Mutating a nanobody against a Capnocytophaga immunity protein

The site on the Immunity MXAN-0049 protein domain-containing protein from Capnocytophaga posed a mixed chemical problem. Aromatic and aliphatic side chains lay among charged groups and stretches of polar backbone, so a binder had to cover greasy surface while compensating any polar atoms that it cut off from water.

Target sequence: MCYKISQFYKRDVSFAYSEAQNPISWLDFFSGEKLNIEASLVFIVDRLDTYLHTYDILPTIGAPLVSSRFRNLFLHLVDKEEIEFFPAHIVDKKGNHDDTFFALNILQLIPCLDKEKSIFEIDEDNYYSIKKWFIETQKMESYSIVRMKEHSSYIIVSEEFKNICEREKLKGFNFTEEGYSIWR

Starting nanobody (VHH): EVQLVESGGGLVQPGGSLRLSCAASGRVLGILGAAWYRQAPGKGRELVAGISLDGSTRYADSVKGRFTISRDNAKNTLYLQMNSLRPEDTAVYYCVALILVALDETGTYAEPRLYWGQGTLVTVSS

Numbering is sequential along each chain and follows no antibody scheme. Every structure and outcome here was a computed prediction, and none was measured at the bench.

In the starting model, the binder's CDR2 lay against the target from Tyr17 to Trp26. CDR3 and nearby framework residues covered the target's Trp26, Leu27 and Phe30, and CDR3 also reached its His151, Tyr154 and C-terminal end.

The first step assessed threonine 57 to tyrosine in CDR2, and the binder was predicted to underperform the starting design. Thr57 had only grazed the target's Glu19 and Ala20. The mutant could not be placed with confidence, so contacts did not explain the loss, and the starting sequence remained the working design.

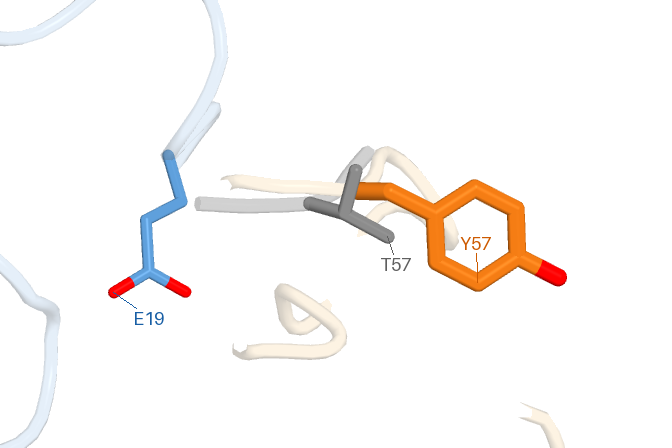
Threonine 57 to tyrosine, with the old side chain in gray, the new one in orange and the target's Glu19 in blue. Here and below, any dashes link polar atoms that lie close in one sampled model; the description keeps to bonds found in a majority of the models.

Arginine 113 to asparagine, in CDR3, was predicted to be neutral for binding. Arginine had rested against the target's His151 and hydrogen bonded to its Tyr154, while asparagine both touched and bonded to His151. One polar contact apparently replaced another, and the mutation was not kept.

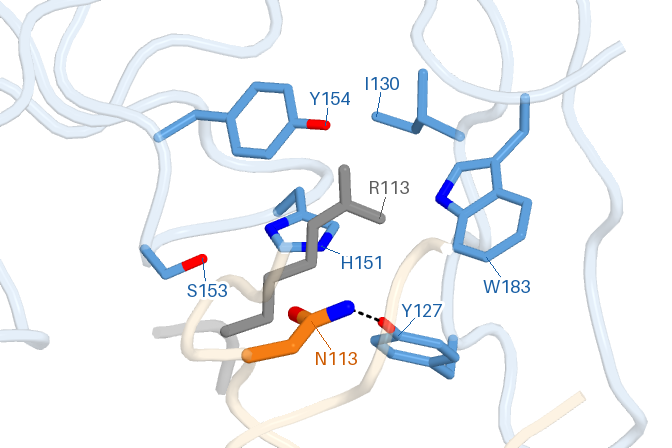
Arginine 113 to asparagine, near the target's His151, Ser153 and Tyr154.

The serine 56 to histidine substitution in CDR2 sharply reduced predicted affinity. Serine had sat against the target's Ala20, hydrogen bonding to the backbone there and at Glu19. No reliable pose emerged with histidine, whose ring was probably too large for so close an approach to the main chain.

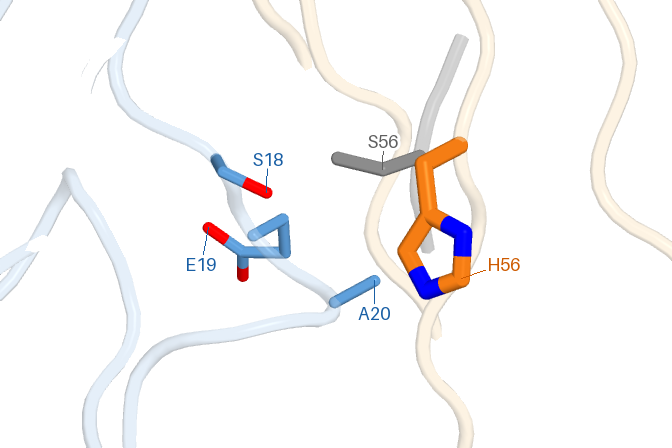
Serine 56 to histidine, beside the target's Ser18, Glu19 and Ala20.

With tyrosine 115 to methionine in CDR3, the modelled binder performed like the working design, which stayed unchanged. Either side chain lay against the target's Tyr127, suggesting that this contact needed no ring. Elsewhere, the binder's Glu111 gained a hydrogen bond to the target's His151, while contacts with the target's Trp183 and Ser25 lapsed.

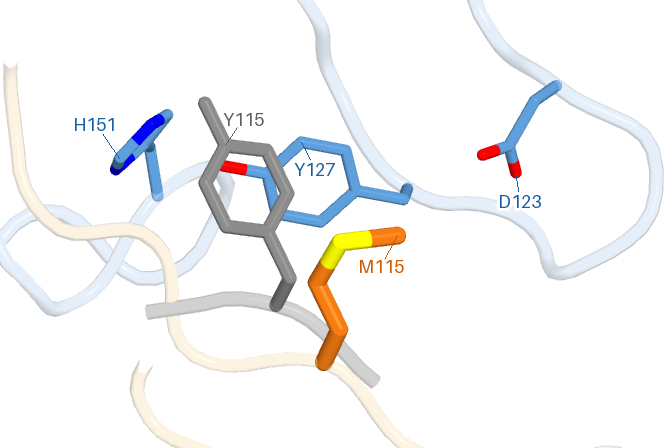
Tyrosine 115 to methionine, with the target's Asp123, Tyr127 and His151.

Serine 52 to glycine, in CDR2, was favorable for predicted binding and entered the working design. Serine's hydrogen bond to the backbone of the target's Tyr17 disappeared, and glycine hardly reached its Glu19 and Trp26. However, the binder's Asp54 now settled against the target's Tyr17 and Ser18 and hydrogen bonded to the latter. Removing the side chain may have given the loop the room or backbone freedom to seat better.

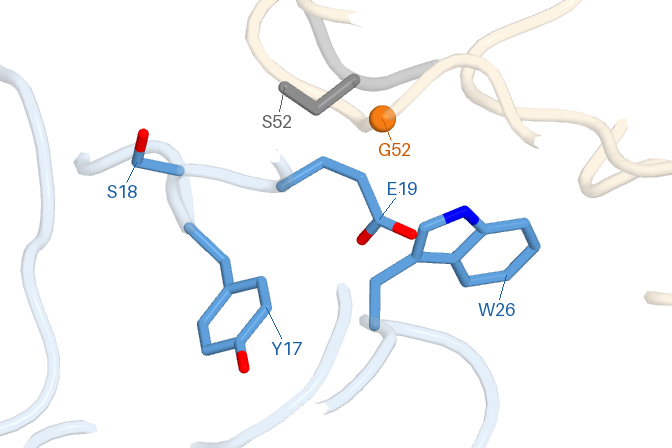
Serine 52 to glycine, among the target's Tyr17, Ser18, Glu19 and Trp26.

The glycine 52 to valine substitution greatly reduced computed affinity. Valine made fuller contact with the target's Glu19 and Trp26, but the binder's Ile51 lost its backbone hydrogen bond to that tryptophan. The binder's Asp54 also lost its contact with the target's Tyr17 and its bond to Ser18. The branched side chain seemed to wedge its neighbors out of position.

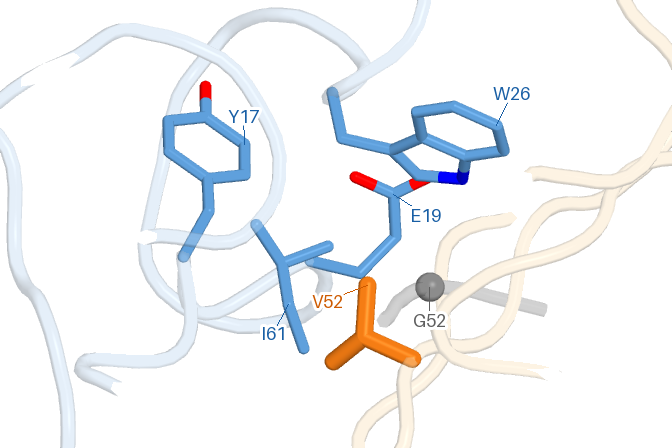
Glycine 52 to valine, with the target's Tyr17, Glu19, Trp26 and Ile61.

The next step assessed glycine 52 to lysine, and the binder was predicted to fall far short of the working design. Glycine's light contact gave way to a complex too uncertain to interpret. Although the target's Glu19 offered an opposite charge nearby, the results with serine, valine and lysine together suggested that this position did best without a side chain.

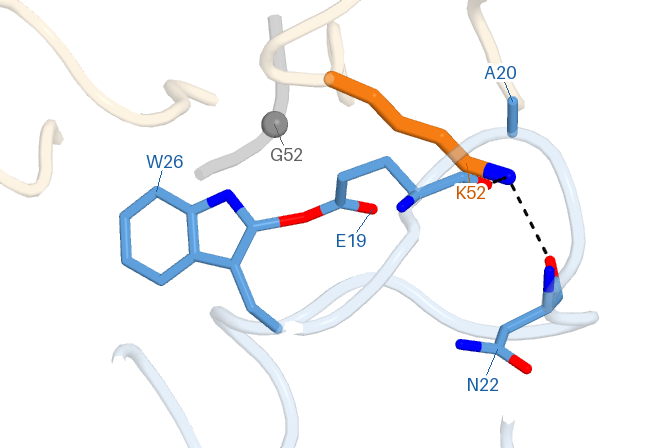
Glycine 52 to lysine, near the target's Glu19, Ala20, Asn22 and Trp26.

Arginine 58 to lysine, in CDR2, was neutral for modelled binding and was not adopted. Arginine had formed a salt bridge with the target's Glu19 and hydrogen bonds to the backbone of its Glu19, Asn22 and Ile24. Lysine kept the backbone bonds to Glu19 and Asn22 but lost the salt bridge and the Ile24 contacts, and more distant bonds to the target's Ile130 and Asp125 also went. A long cationic donor reaching the backbone carbonyls appeared to suffice.

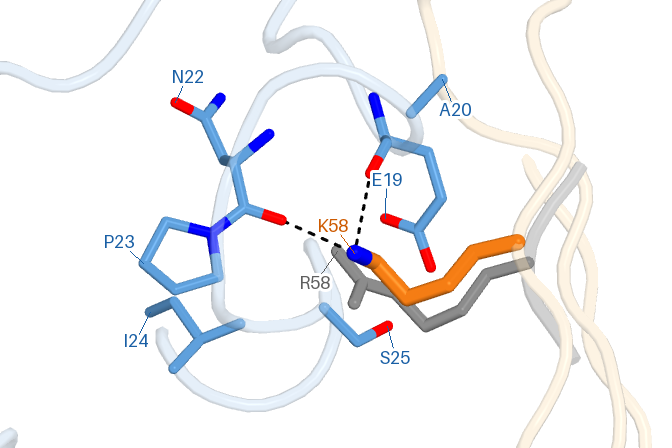
Arginine 58 to lysine, alongside the target's Glu19, Asn22 and Ile24.

The leucine 32 to isoleucine substitution in CDR1 left expected affinity about the same. Both isomers leaned on the target's Ile61, a hydrophobic contact that seemed indifferent to where the chain branched. Leucine stayed.

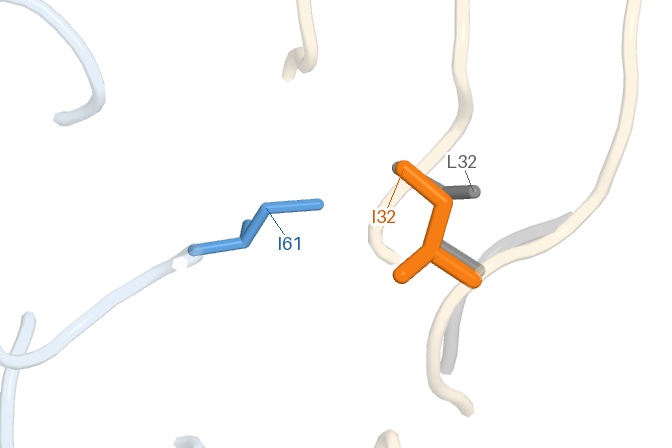
Leucine 32 to isoleucine, next to the target's Ile61.

With valine 96 to leucine in CDR3, the binder underperformed the working design in the prediction. Both residues touched the target's Leu27, but the binder's Leu114 now lost its own contact there. The binder's Glu111 also stopped packing against the target's Tyr154, and the binder's Arg113 lost its bond to the target's His151. The extra carbon plausibly crowded an already filled cluster.

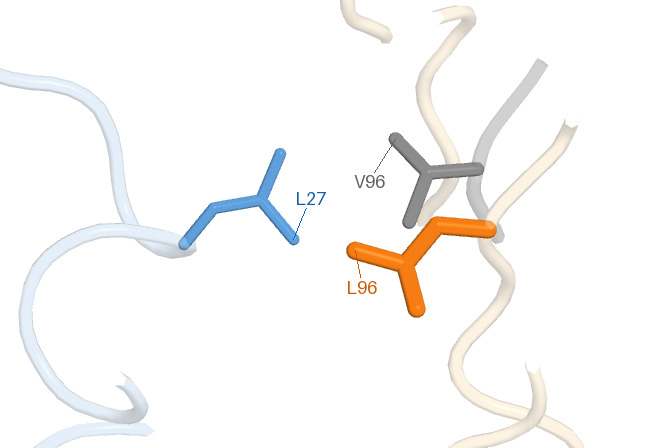
Valine 96 to leucine, beside the target's Leu27.

Serine 56 to isoleucine was strongly unfavorable for predicted binding. Isoleucine had no hydroxyl to offer the backbone of the target's Glu19 and Ala20, and the binder found no convincing placement. As with histidine, the likely reading was that this spot needed a small hydrogen bonding residue.

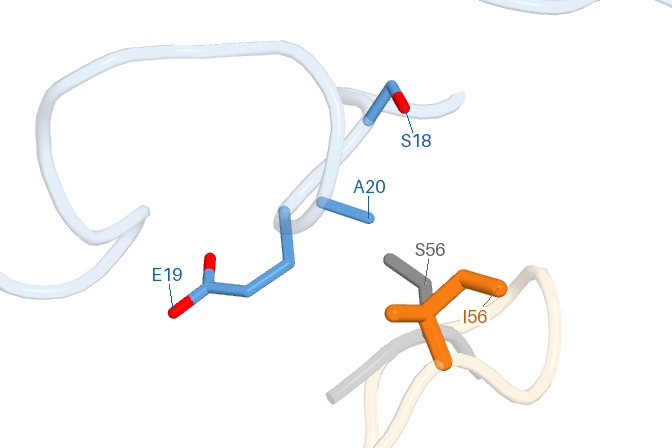
Serine 56 to isoleucine, with the target's Ser18, Glu19 and Ala20.

The leucine 103 to tyrosine substitution in CDR3 was neutral with respect to computed affinity and was set aside. Tyrosine covered the target's Ile182 as leucine had, so either kind of nonpolar surface seemed adequate. Meanwhile the binder's Arg113 moved a hydrogen bond along the target's backbone, from Ile130 to Tyr128.

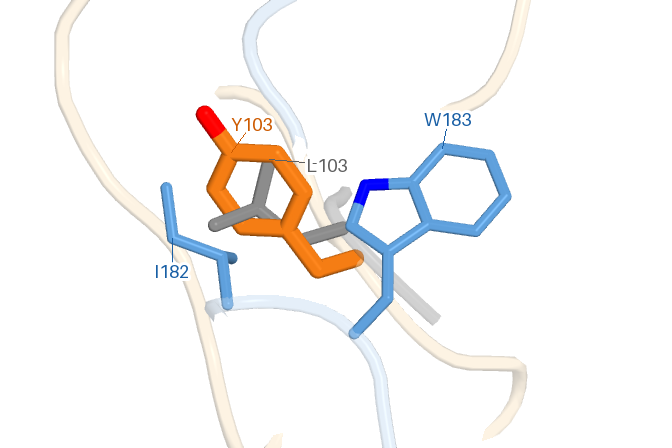
Leucine 103 to tyrosine, near the target's Ile182 and Trp183.

When glutamate 111 to tryptophan was assessed in CDR3, the binder was predicted to underperform the working design. Glutamate had hydrogen bonded to the target's His151 and Tyr154, whereas tryptophan lay against its Ser6. The binder's Arg113 shifted just as in the preceding neutral step, so the lost carboxylate bonds were the likelier cause.

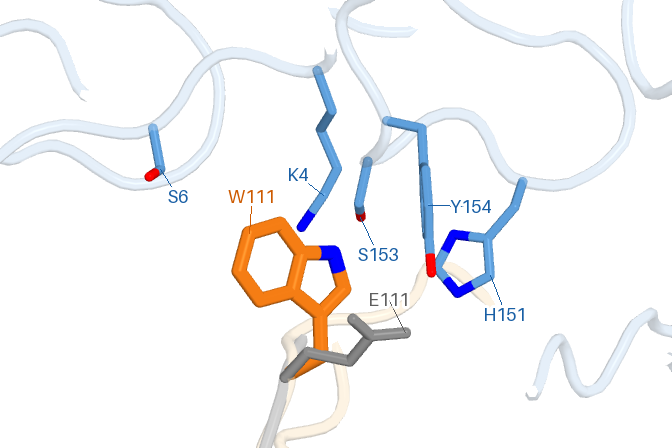
Glutamate 111 to tryptophan, among the target's Lys4, Ser6, His151 and Tyr154.

Arginine 58 to glutamine was highly unfavorable for modelled binding. Glutamine still touched and hydrogen bonded to the target's Glu19, but the salt bridge and the bonds to the target's backbone were gone. Contacts from the binder's Asp54 and Glu111 to the target's Tyr17 and Tyr154, respectively, went too. Since lysine had been tolerated without the salt bridge, reach and positive charge at the backbone carbonyls probably mattered most.

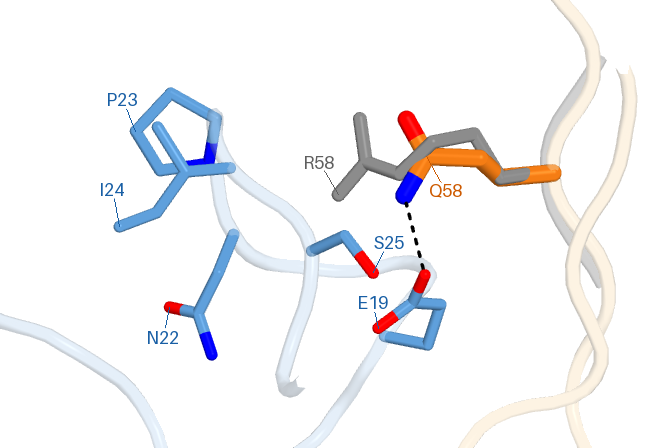
Arginine 58 to glutamine, alongside the target's Glu19, Asn22 and Ile24.

The arginine 113 to asparagine substitution, now made with Gly52 in the binder, enhanced predicted affinity and was carried forward. In this background arginine had bonded to the target's Ser129, His151 and Ile130 backbone. Asparagine kept both the packing and the bond at His151, and also bonded to the backbone of the target's Tyr128, which it had not done earlier. A short amide may have served these partners with less loss of flexibility, though the contacts did not reveal why a change in CDR2 should matter here.

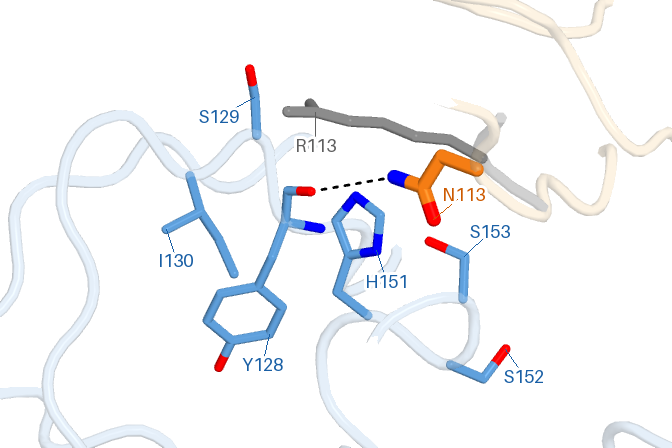
Arginine 113 to asparagine, with the target's Tyr128, Ser129, Ile130 and His151.

With leucine 53 to isoleucine in CDR2, the binder was expected to perform like the working design, and leucine was retained. Isoleucine preserved the contacts with the target's Trp26 and Ile61 and added one with its Ala16, which apparently contributed little.

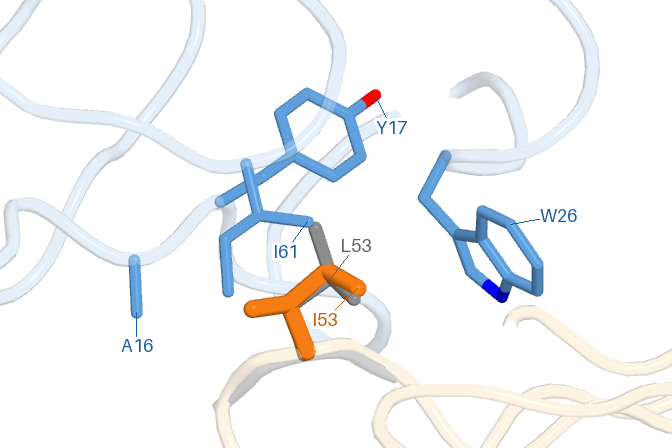
Leucine 53 to isoleucine, near the target's Ala16, Trp26 and Ile61.

Isoleucine 51 to arginine, also in CDR2, was neutral for predicted binding and was not kept. Either residue bonded to the target's Trp26 through its own main chain, which probably explained why so drastic a side chain change was tolerated. In the binder's framework, Gln118 stopped packing against the target's Asp125 at no evident cost.

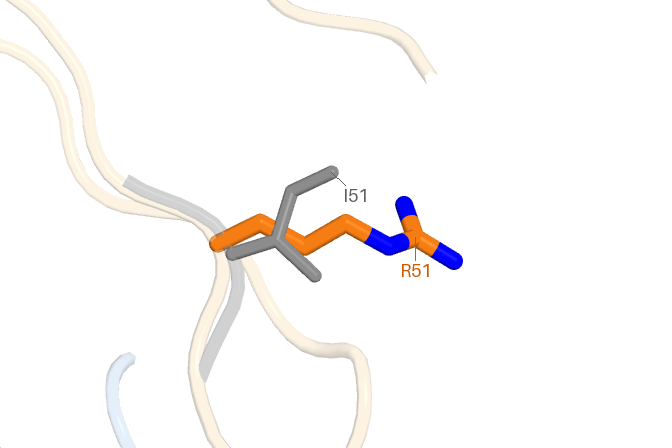
Isoleucine 51 to arginine, with no target residue close enough to be drawn.

The aspartate 54 to phenylalanine substitution in CDR2 severely reduced computed affinity. Aspartate had nestled against the target's Tyr17 and Ser18, bonding to Ser18 and the Glu19 backbone, whereas the ring lay on the target's Ala16 and Ile44. Neighboring binder residues gained contacts with the target's Ala16 and Pro23, but Ile51 and Leu53 lost theirs with its Trp26, and Ser56 lost its bond to the target's Ala20. The new packing seemed a poor trade for the loop's polar anchoring.

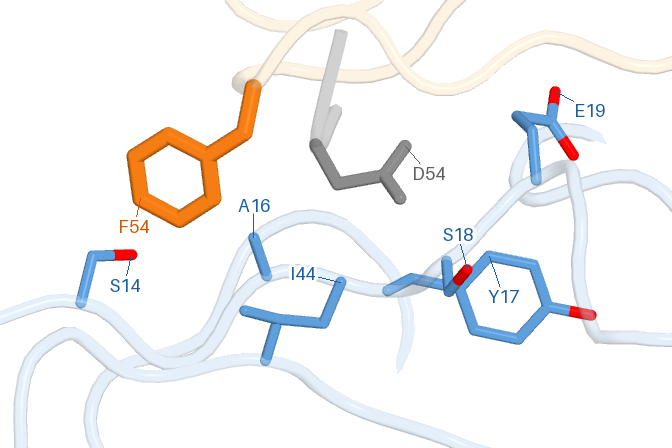
Aspartate 54 to phenylalanine, among the target's Ala16, Tyr17, Ser18, Glu19 and Ile44.

The best design overall carried serine 52 to glycine and arginine 113 to asparagine. It was predicted to bind far better than the starting nanobody, with a confidently modelled interface.

Final sequence: EVQLVESGGGLVQPGGSLRLSCAASGRVLGILGAAWYRQAPGKGRELVAGIGLDGSTRYADSVKGRFTISRDNAKNTLYLQMNSLRPEDTAVYYCVALILVALDETGTYAEPNLYWGQGTLVTVSS

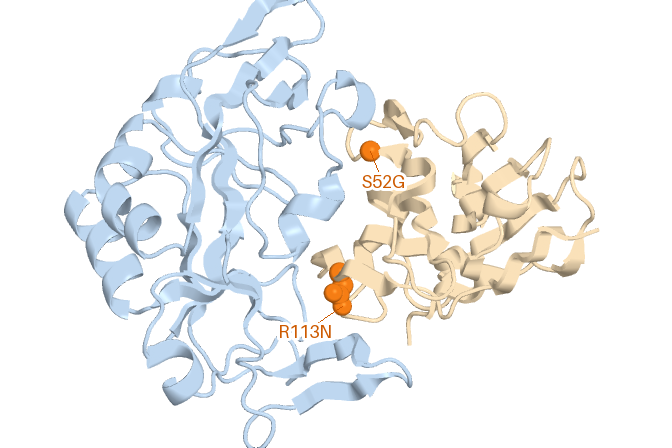
The whole final complex, with the target in pale blue, the binder in pale orange and the side chains that differ from the start as orange spheres.

Against this target, the predictions favored a close, polar fit of CDR2 along the target's Tyr17 to Ile24. On the binder, that meant glycine at 52, aspartate at 54 and serine at 56, with a long cation, arginine or lysine, at 58. In CDR3 they favored a carboxylate at 111, facing the target's Lys4, His151 and Tyr154. Once the binder had Gly52, they also favored asparagine at 113, between the target's His151 and Tyr128 backbone.

The hydrophobic part of the modelled interface came from the binder's Tyr37, Leu53, Val96, Leu98, Leu114 and Trp116, gathered over the target's Trp26, Leu27, Phe30 and Ile61, although of these only positions 53 and 96 were varied. Binder positions 32, 53, 103 and 115 each accepted another largely nonpolar residue, and 51 accepted even arginine, all without gain. The changes to avoid, by these predictions, were added bulk at 52, 56, 57 or 96, an aromatic ring in place of the carboxylate at 54 or 111, and a shorter, neutral side chain at 58.